# Designing a minibinder for a resolvase helix-turn-helix domain

How can a small protein cover a long strip of nonpolar side chains bordered by charges of both signs? The helix-turn-helix domain of a resolvase from Actinopolyspora poses this problem, with leucines, alanines and valines lying among arginines and glutamates.

Target sequence: MEDAEAARGKLTDLARERTAVEQQLDELWERTRRTIREADGAGLNRREIAALARVSPQTVYKALGRGEQ

Starting binder: GDDDDDDDDDDLDEFAKEFEKLKDAFSKIEDRYEKVIEEIEKAAKKSGDKDELAELKKEAKKQLAEMKASKAKKFNEIFGDSSSKKKK

The binder's first helix runs along the target's long helix, from target Thr32 back to Asp3, and its second helix returns alongside. Each design below alters the incumbent, the best binder so far. All structures and binding outcomes here are computed, and none comes from an experiment.

## Along the binder's two helices

What happens with D13E in the first helix and L56D in the second?

Prediction: Predicted affinity is about the same. Binder residue 13 stays at the margin, while residue 56 trades packing against target Ala4 for a salt bridge to Arg8. The new ion pair may only repay the lost nonpolar contact.

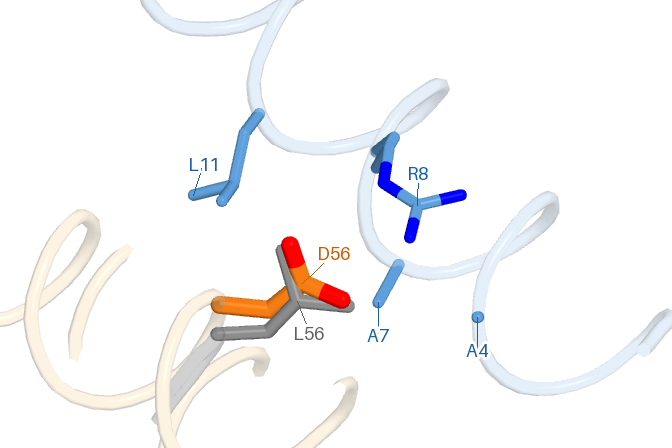
L56D with target Ala4, Ala7, Arg8 and Leu11, showing the old side chain in gray, the new in orange and target residues in blue. These views use one predicted model apiece and draw its polar contacts as dashes; the description keeps to bonds found in a majority of the models.

Does an aromatic ring at that position, L56Y, make a difference alongside D11Q?

Prediction: There is little change in predicted affinity. Binder Tyr56 reaches beyond target Ala4 to Ala7, Arg8 and Leu11, and the formerly peripheral residue 11 hydrogen-bonds to target Thr35. The contacts do not explain why this wider coverage brings no gain.

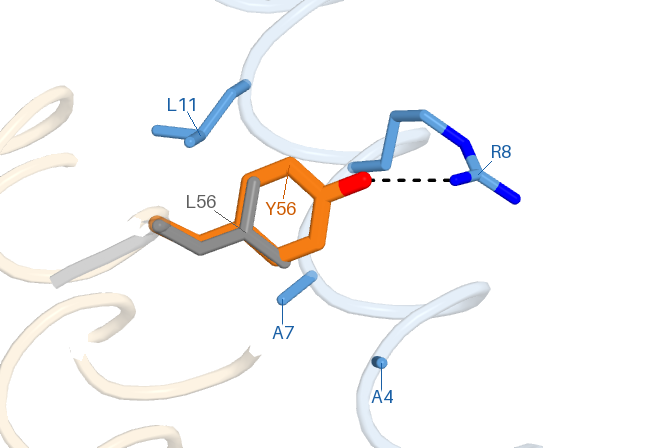
L56Y beside target Ala4, Ala7, Arg8 and Leu11.

What about a conservative replacement in each helix, I29L and E66D?

Prediction: Predicted affinity holds roughly level. Binder Leu29 keeps isoleucine's contact with target Glu17 and adds Arg18 and Val21, while residue 66 still only grazes Arg18. Binder Gln63 loses its backbone hydrogen bond to that arginine, possibly offsetting the added packing.

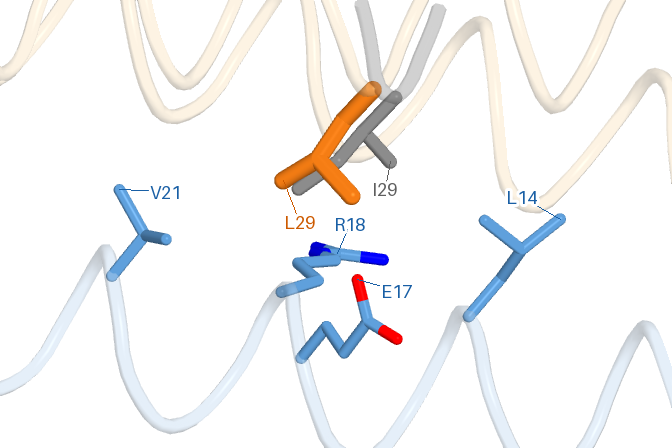
I29L among target Leu14, Glu17, Arg18 and Val21.

How does the first helix take D11E and the charge reversal E18R?

Prediction: The design about matches the incumbent in predicted affinity. Binder Arg18 lies against target Leu28, as the glutamate does, but also near the positive Arg31. Binder Glu11 approaches the negative target Glu38. Water may screen these like charges.

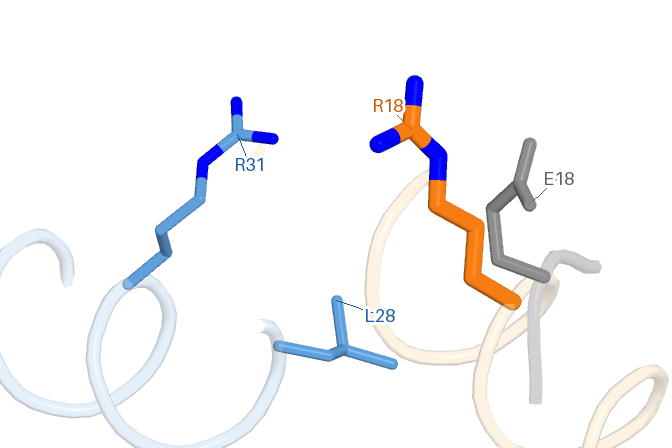
E18R with target Leu28 and Arg31.

What if the same helix receives a polar L12Q and a bulky V36Y?

Prediction: Predicted affinity hardly moves. Binder residue 12 only skims the target in either form. Binder Tyr36 retains target Lys10 and Leu11, adds Ala7 and Leu14, and hydrogen-bonds to the Ala7 backbone. Nearby contacts with target Asp3 and Ala4 disappear, perhaps cancelling the benefit.

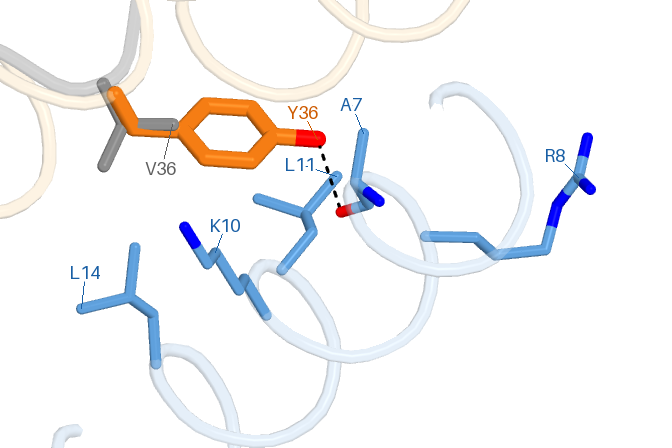
V36Y with target Ala7, Lys10, Leu11 and Leu14, the old binder overlaid on the new pose.

What follows from L12Y, together with S82T in the binder's tail?

Prediction: No appreciable shift appears in predicted affinity. Binder Tyr12, like the leucine, merely brushes target Arg54, and residue 82 makes no lasting contact before or after. In this pose, both seem too remote to matter.

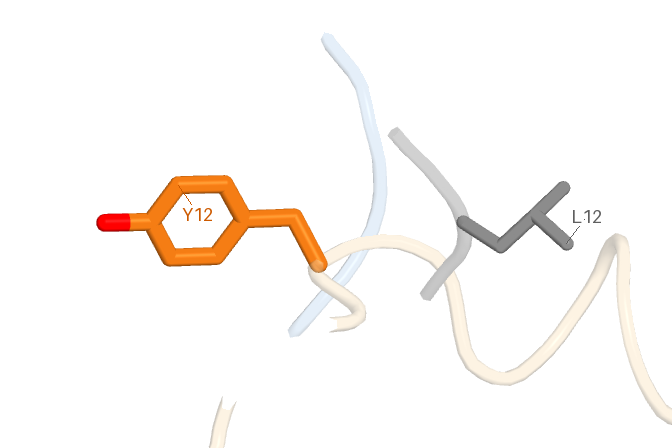
L12Y, with the old binder overlaid on the new pose and no target residue near enough to draw.

How do A43G and L53F, flanking the loop between the binder's helices, affect binding?

Prediction: They leave predicted affinity about where it is. Without its methyl group, binder residue 43 lets go of target Asp3. Binder Phe53 covers the same target Asp3 and Ala4 as leucine, so the larger ring finds no new partner.

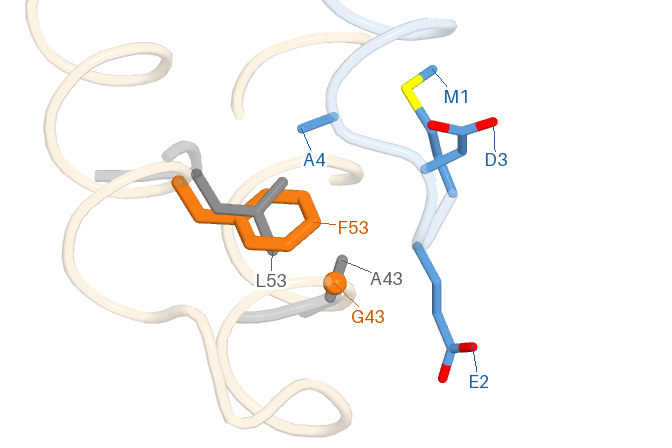
L53F and A43G near target Met1, Glu2, Asp3 and Ala4, the old binder overlaid on the new pose.

What do M67L and E77R do in the second helix?

Prediction: Predicted affinity is again similar, and the starting binder remains the incumbent. Either methionine or leucine at binder position 67 rests against target Arg18, suggesting that both supply enough nonpolar surface. Binder residue 77 only exchanges a glancing contact with target Lys62 for one with Thr59.

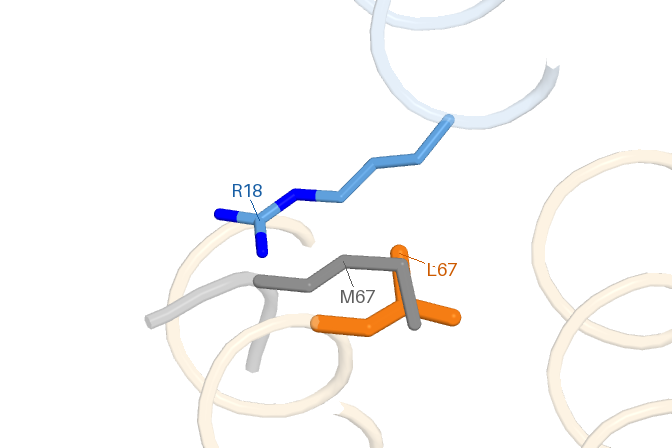
M67L beside target Arg18.

## Around target Leu52 and the opposite end of the site

What comes of reversing a charge in the first helix, D13K, while making the second more polar with F79Q?

Prediction: Predicted affinity is higher, and this design becomes the incumbent. Where binder Asp13 only grazes target Arg54, Lys13 packs against Leu52, plausibly using its long hydrocarbon stem. Binder Phe79 has no stable partner, whereas Gln79 lightly meets target Arg54, Ser56 and Thr59, a polar patch that may suit an amide. Either replacement could be responsible.

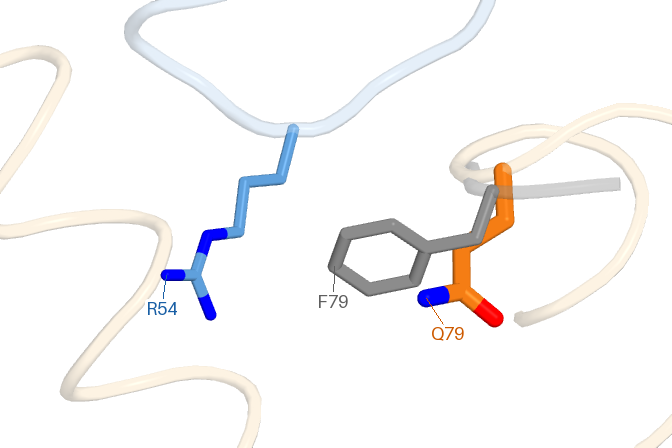
F79Q near target Arg54.

With Lys13 and Gln79 carried forward, what is the effect of shortening two second-helix residues through E52D and A60G?

Prediction: Predicted affinity is essentially unchanged. Binder residue 52 loses its salt bridge to target Arg8, and residue 60 nearly loses touch with Leu11. These contacts may be dispensable, or a new backbone hydrogen bond between binder Gln79 and target Ser56 may compensate.

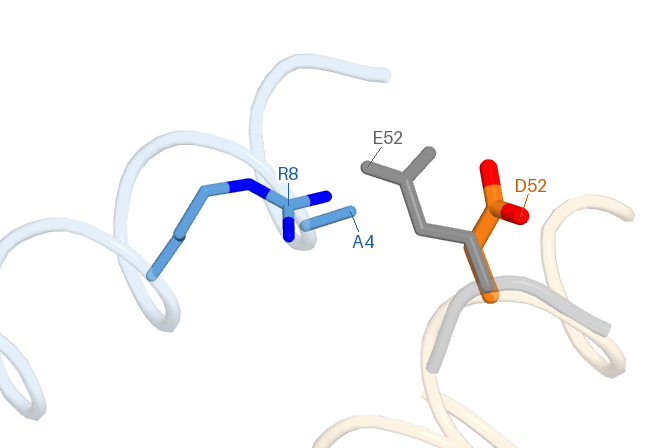
E52D with target Ala4 and Arg8.

What if K13A trims the lysine while Q79F restores the phenylalanine?

Prediction: The result is lower predicted affinity. Binder Ala13 scarcely reaches target Leu52, although Phe79 now packs against Arg54 and Val55. Binder Phe15 also shifts from target Trp29 and Ala53 toward Arg31 and Thr35. This supports the value of the lysine and glutamine as a pair without separating their roles.

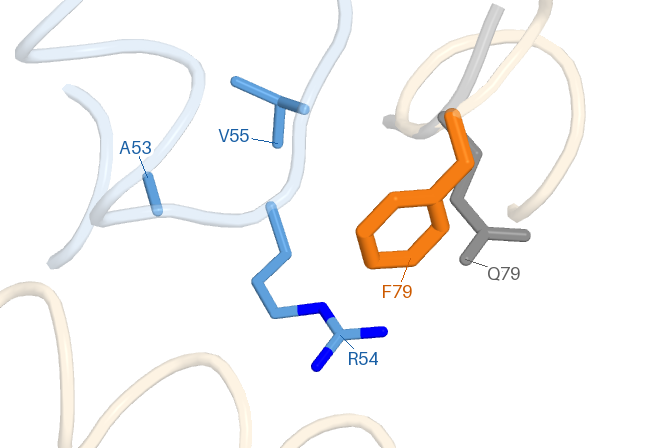
Q79F beside target Ala53, Arg54 and Val55.

How does enlarging two first-helix alanines, with A16L and A43V, turn out?

Prediction: Predicted affinity is lower than the incumbent's. Binder residue 16 still meets target Ala53 and Arg54, and residue 43 still meets Asp3, so the contacts offer no clear cause. Crowding at position 16, or valine's weaker tendency to form a helix, could contribute.

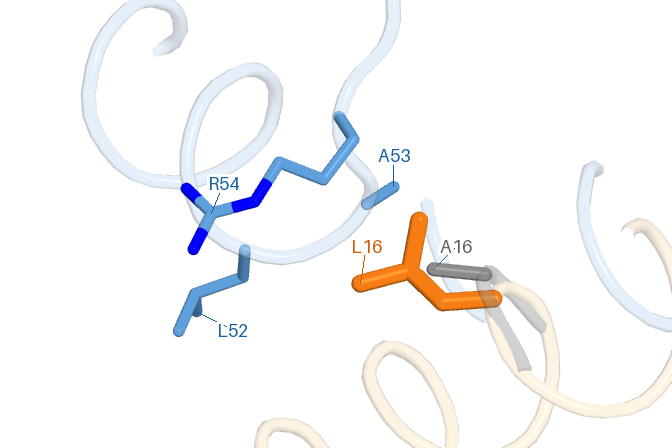
A16L with target Leu52, Ala53 and Arg54.

What happens when L12V accompanies D49L in the binder's connecting loop?

Prediction: This design has lower predicted affinity. In the incumbent, binder Leu12 now nestles among target Thr35, Ile49, Leu52 and Ala53, and the shorter valine loses Thr35. Binder residue 49 only brushes target Met1 either way, but sheds its charge. Poorer filling of the pocket and an altered loop are both plausible causes.

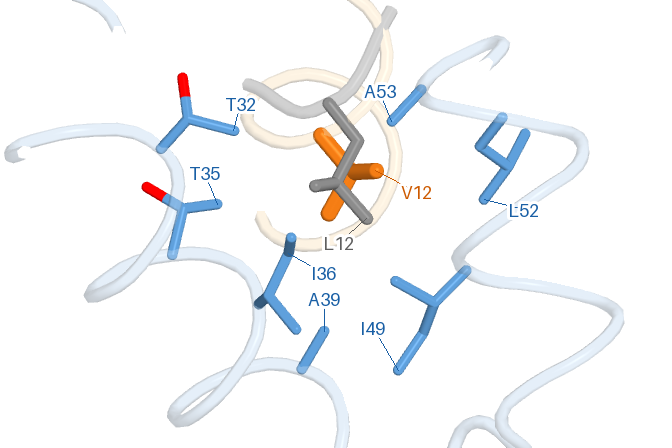
L12V among target Thr35, Ile49, Leu52, Ala53 and their neighbors.

And what of leucine's isomer, L12I, combined with Y33M farther along the helix?

Prediction: Here too, predicted affinity is lower. Binder Ile12 loses target Ile49, while binder Met33 keeps target Leu14 but gives up Leu11. Leucine's shape may matter once position 12 sits in its pocket, which would fit the tolerance for glutamine and tyrosine in the starting pose. Losing the aromatic ring could equally explain the decline.

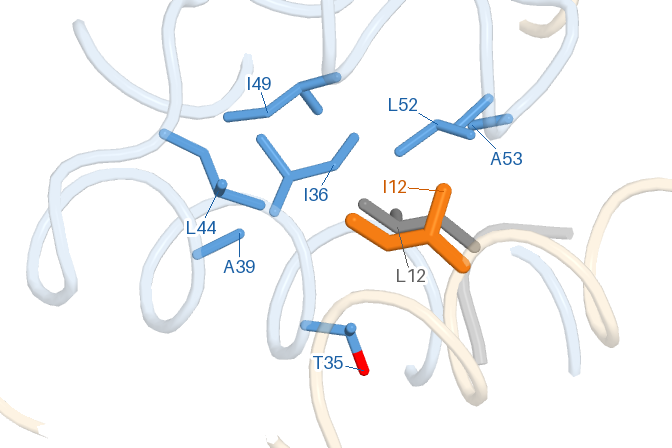
L12I among target Thr35, Ile49, Leu52, Ala53 and their neighbors.

## The middle of the target's long helix

How do two familiar replacements, I29L and E52D, behave together?

Prediction: Predicted affinity stays close to the incumbent's, and neither replacement is kept. Binder Leu29 adds target Arg18 to Glu17 and Val21, while binder Asp52 loses both target Ala4 and Arg8. Once again, the salt bridge to Arg8 appears unnecessary.

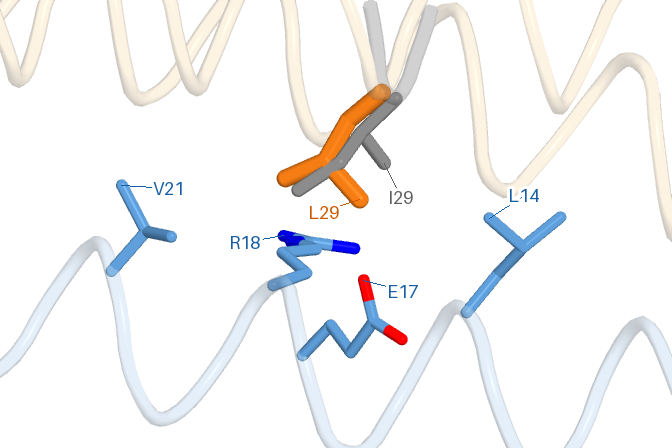
I29L with target Leu14, Glu17, Arg18 and Val21.

What if one first-helix ring becomes an acid, F26E, and another grows, Y33W?

Prediction: The pair gives higher predicted affinity and is carried forward in a new incumbent. Binder Phe26 covers target Val21, Glu22 and Leu25; its successor Glu26 keeps Val21 and forms a salt bridge to Arg18, despite the nearby negative Glu22. Binder Trp33 adds target Ala15 to tyrosine's Leu11 and Leu14. Both the charge pairing and the broader ring may help, though neither is tried alone.

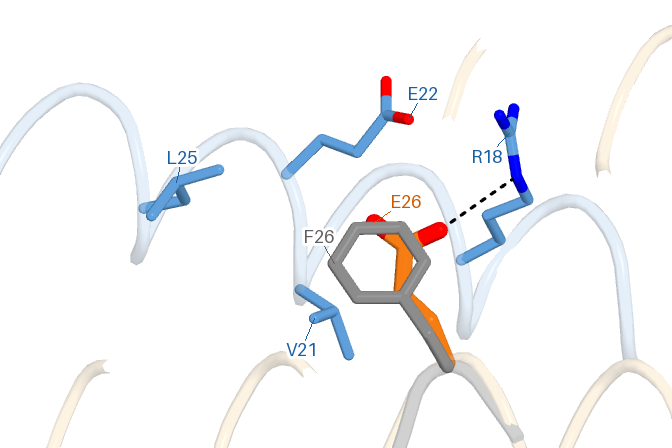
F26E with target Arg18, Val21, Glu22 and Leu25.

Between those positions, how does I29M fare when paired with D49N in the loop?

Prediction: Predicted affinity comes out lower. Binder Met29 retains target Glu17 and Arg18 but trades Leu14 for Val21. Binder Asn49 touches target Met1 just as aspartate does. Since leucine is tolerated at position 29 in earlier designs, methionine's flexibility may be a cost, as may the loss of the loop's charge.

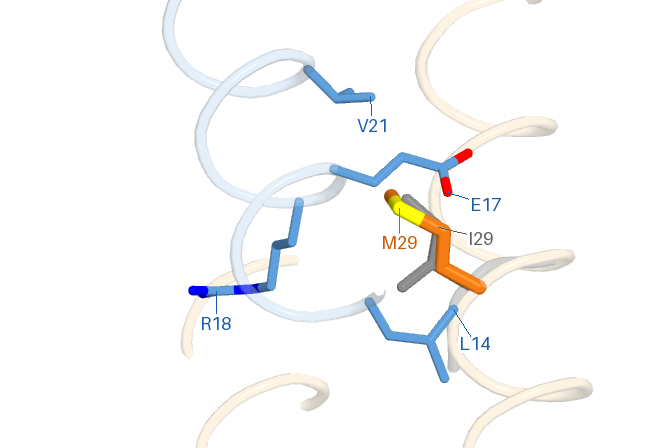
I29M among target Leu14, Glu17, Arg18 and Val21.

## The two ends of the interface

What results from D9K, early in the first helix, together with D49E in the loop?

Prediction: Predicted affinity is higher, and both replacements are kept. Binder Asp9 faces a like charge in target Glu48, whereas Lys9 forms a salt bridge with it and packs against Leu44 as well as Leu52. Binder Glu49 leaves target Met1 and hydrogen-bonds to the Ala4 backbone, though close to the acidic Glu2 and Asp3. Turning repulsion into attraction is an appealing explanation, but the loop may share the credit.

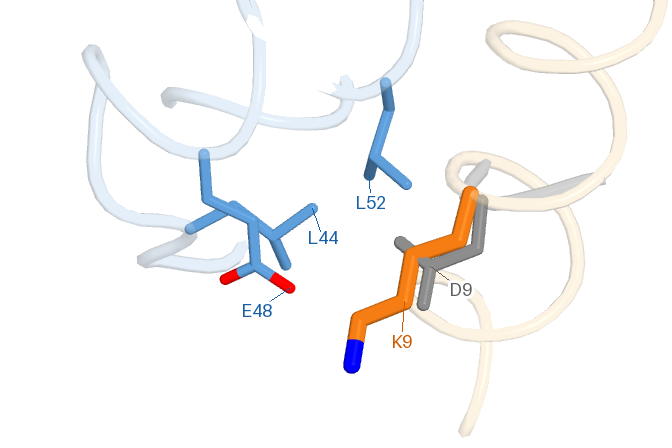
D9K with target Leu44, Glu48 and Leu52.

## The whole interface

This last design is the best overall, with far higher predicted affinity than the starting binder. It carries D9K, D13K, F26E, Y33W, D49E and F79Q.

Final binder: GDDDDDDDKDDLKEFAKEFEKLKDAESKIEDRWEKVIEEIEKAAKKSGEKDELAELKKEAKKQLAEMKASKAKKFNEIQGDSSSKKKK

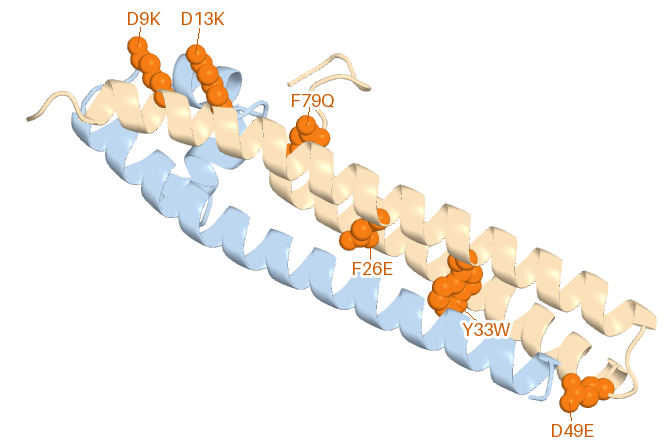
The final complex, with the target in pale blue, the binder in pale orange and side chains that differ from the start as orange spheres.

The predictions favor a continuous nonpolar seam. Binder Leu12 sits among target Thr35, Ile49, Leu52 and Ala53, with binder Phe15 against target Leu28, Trp29 and Thr32, and a small binder Ala16 beside target Ala53. Binder Phe19, Leu22, Phe75 and Ile78 surround target Leu25, though none of these four is varied. A branched nonpolar residue at binder position 29 and a large aromatic at 33 cover the region around target Leu14.

Along the borders, the predictions favor long polar side chains: binder Lys9 by target Glu48, binder Lys13 over target Leu52, and binder Glu26 by target Arg18. Binder Glu49 and Gln79 hydrogen-bond to the target's backbone at opposite ends.

Because replacements come in pairs, the cautions are tentative. The predictions argue against valine or isoleucine in place of a seated Leu12, added bulk at binder positions 16 and 43, methionine at 29 or 33, an uncharged residue at 49, and alanine at 13 combined with phenylalanine at 79. Larger rings at 36, 53 or 56 bring no evident gain in predicted affinity, so extra bulk alone is a poor guide for this target.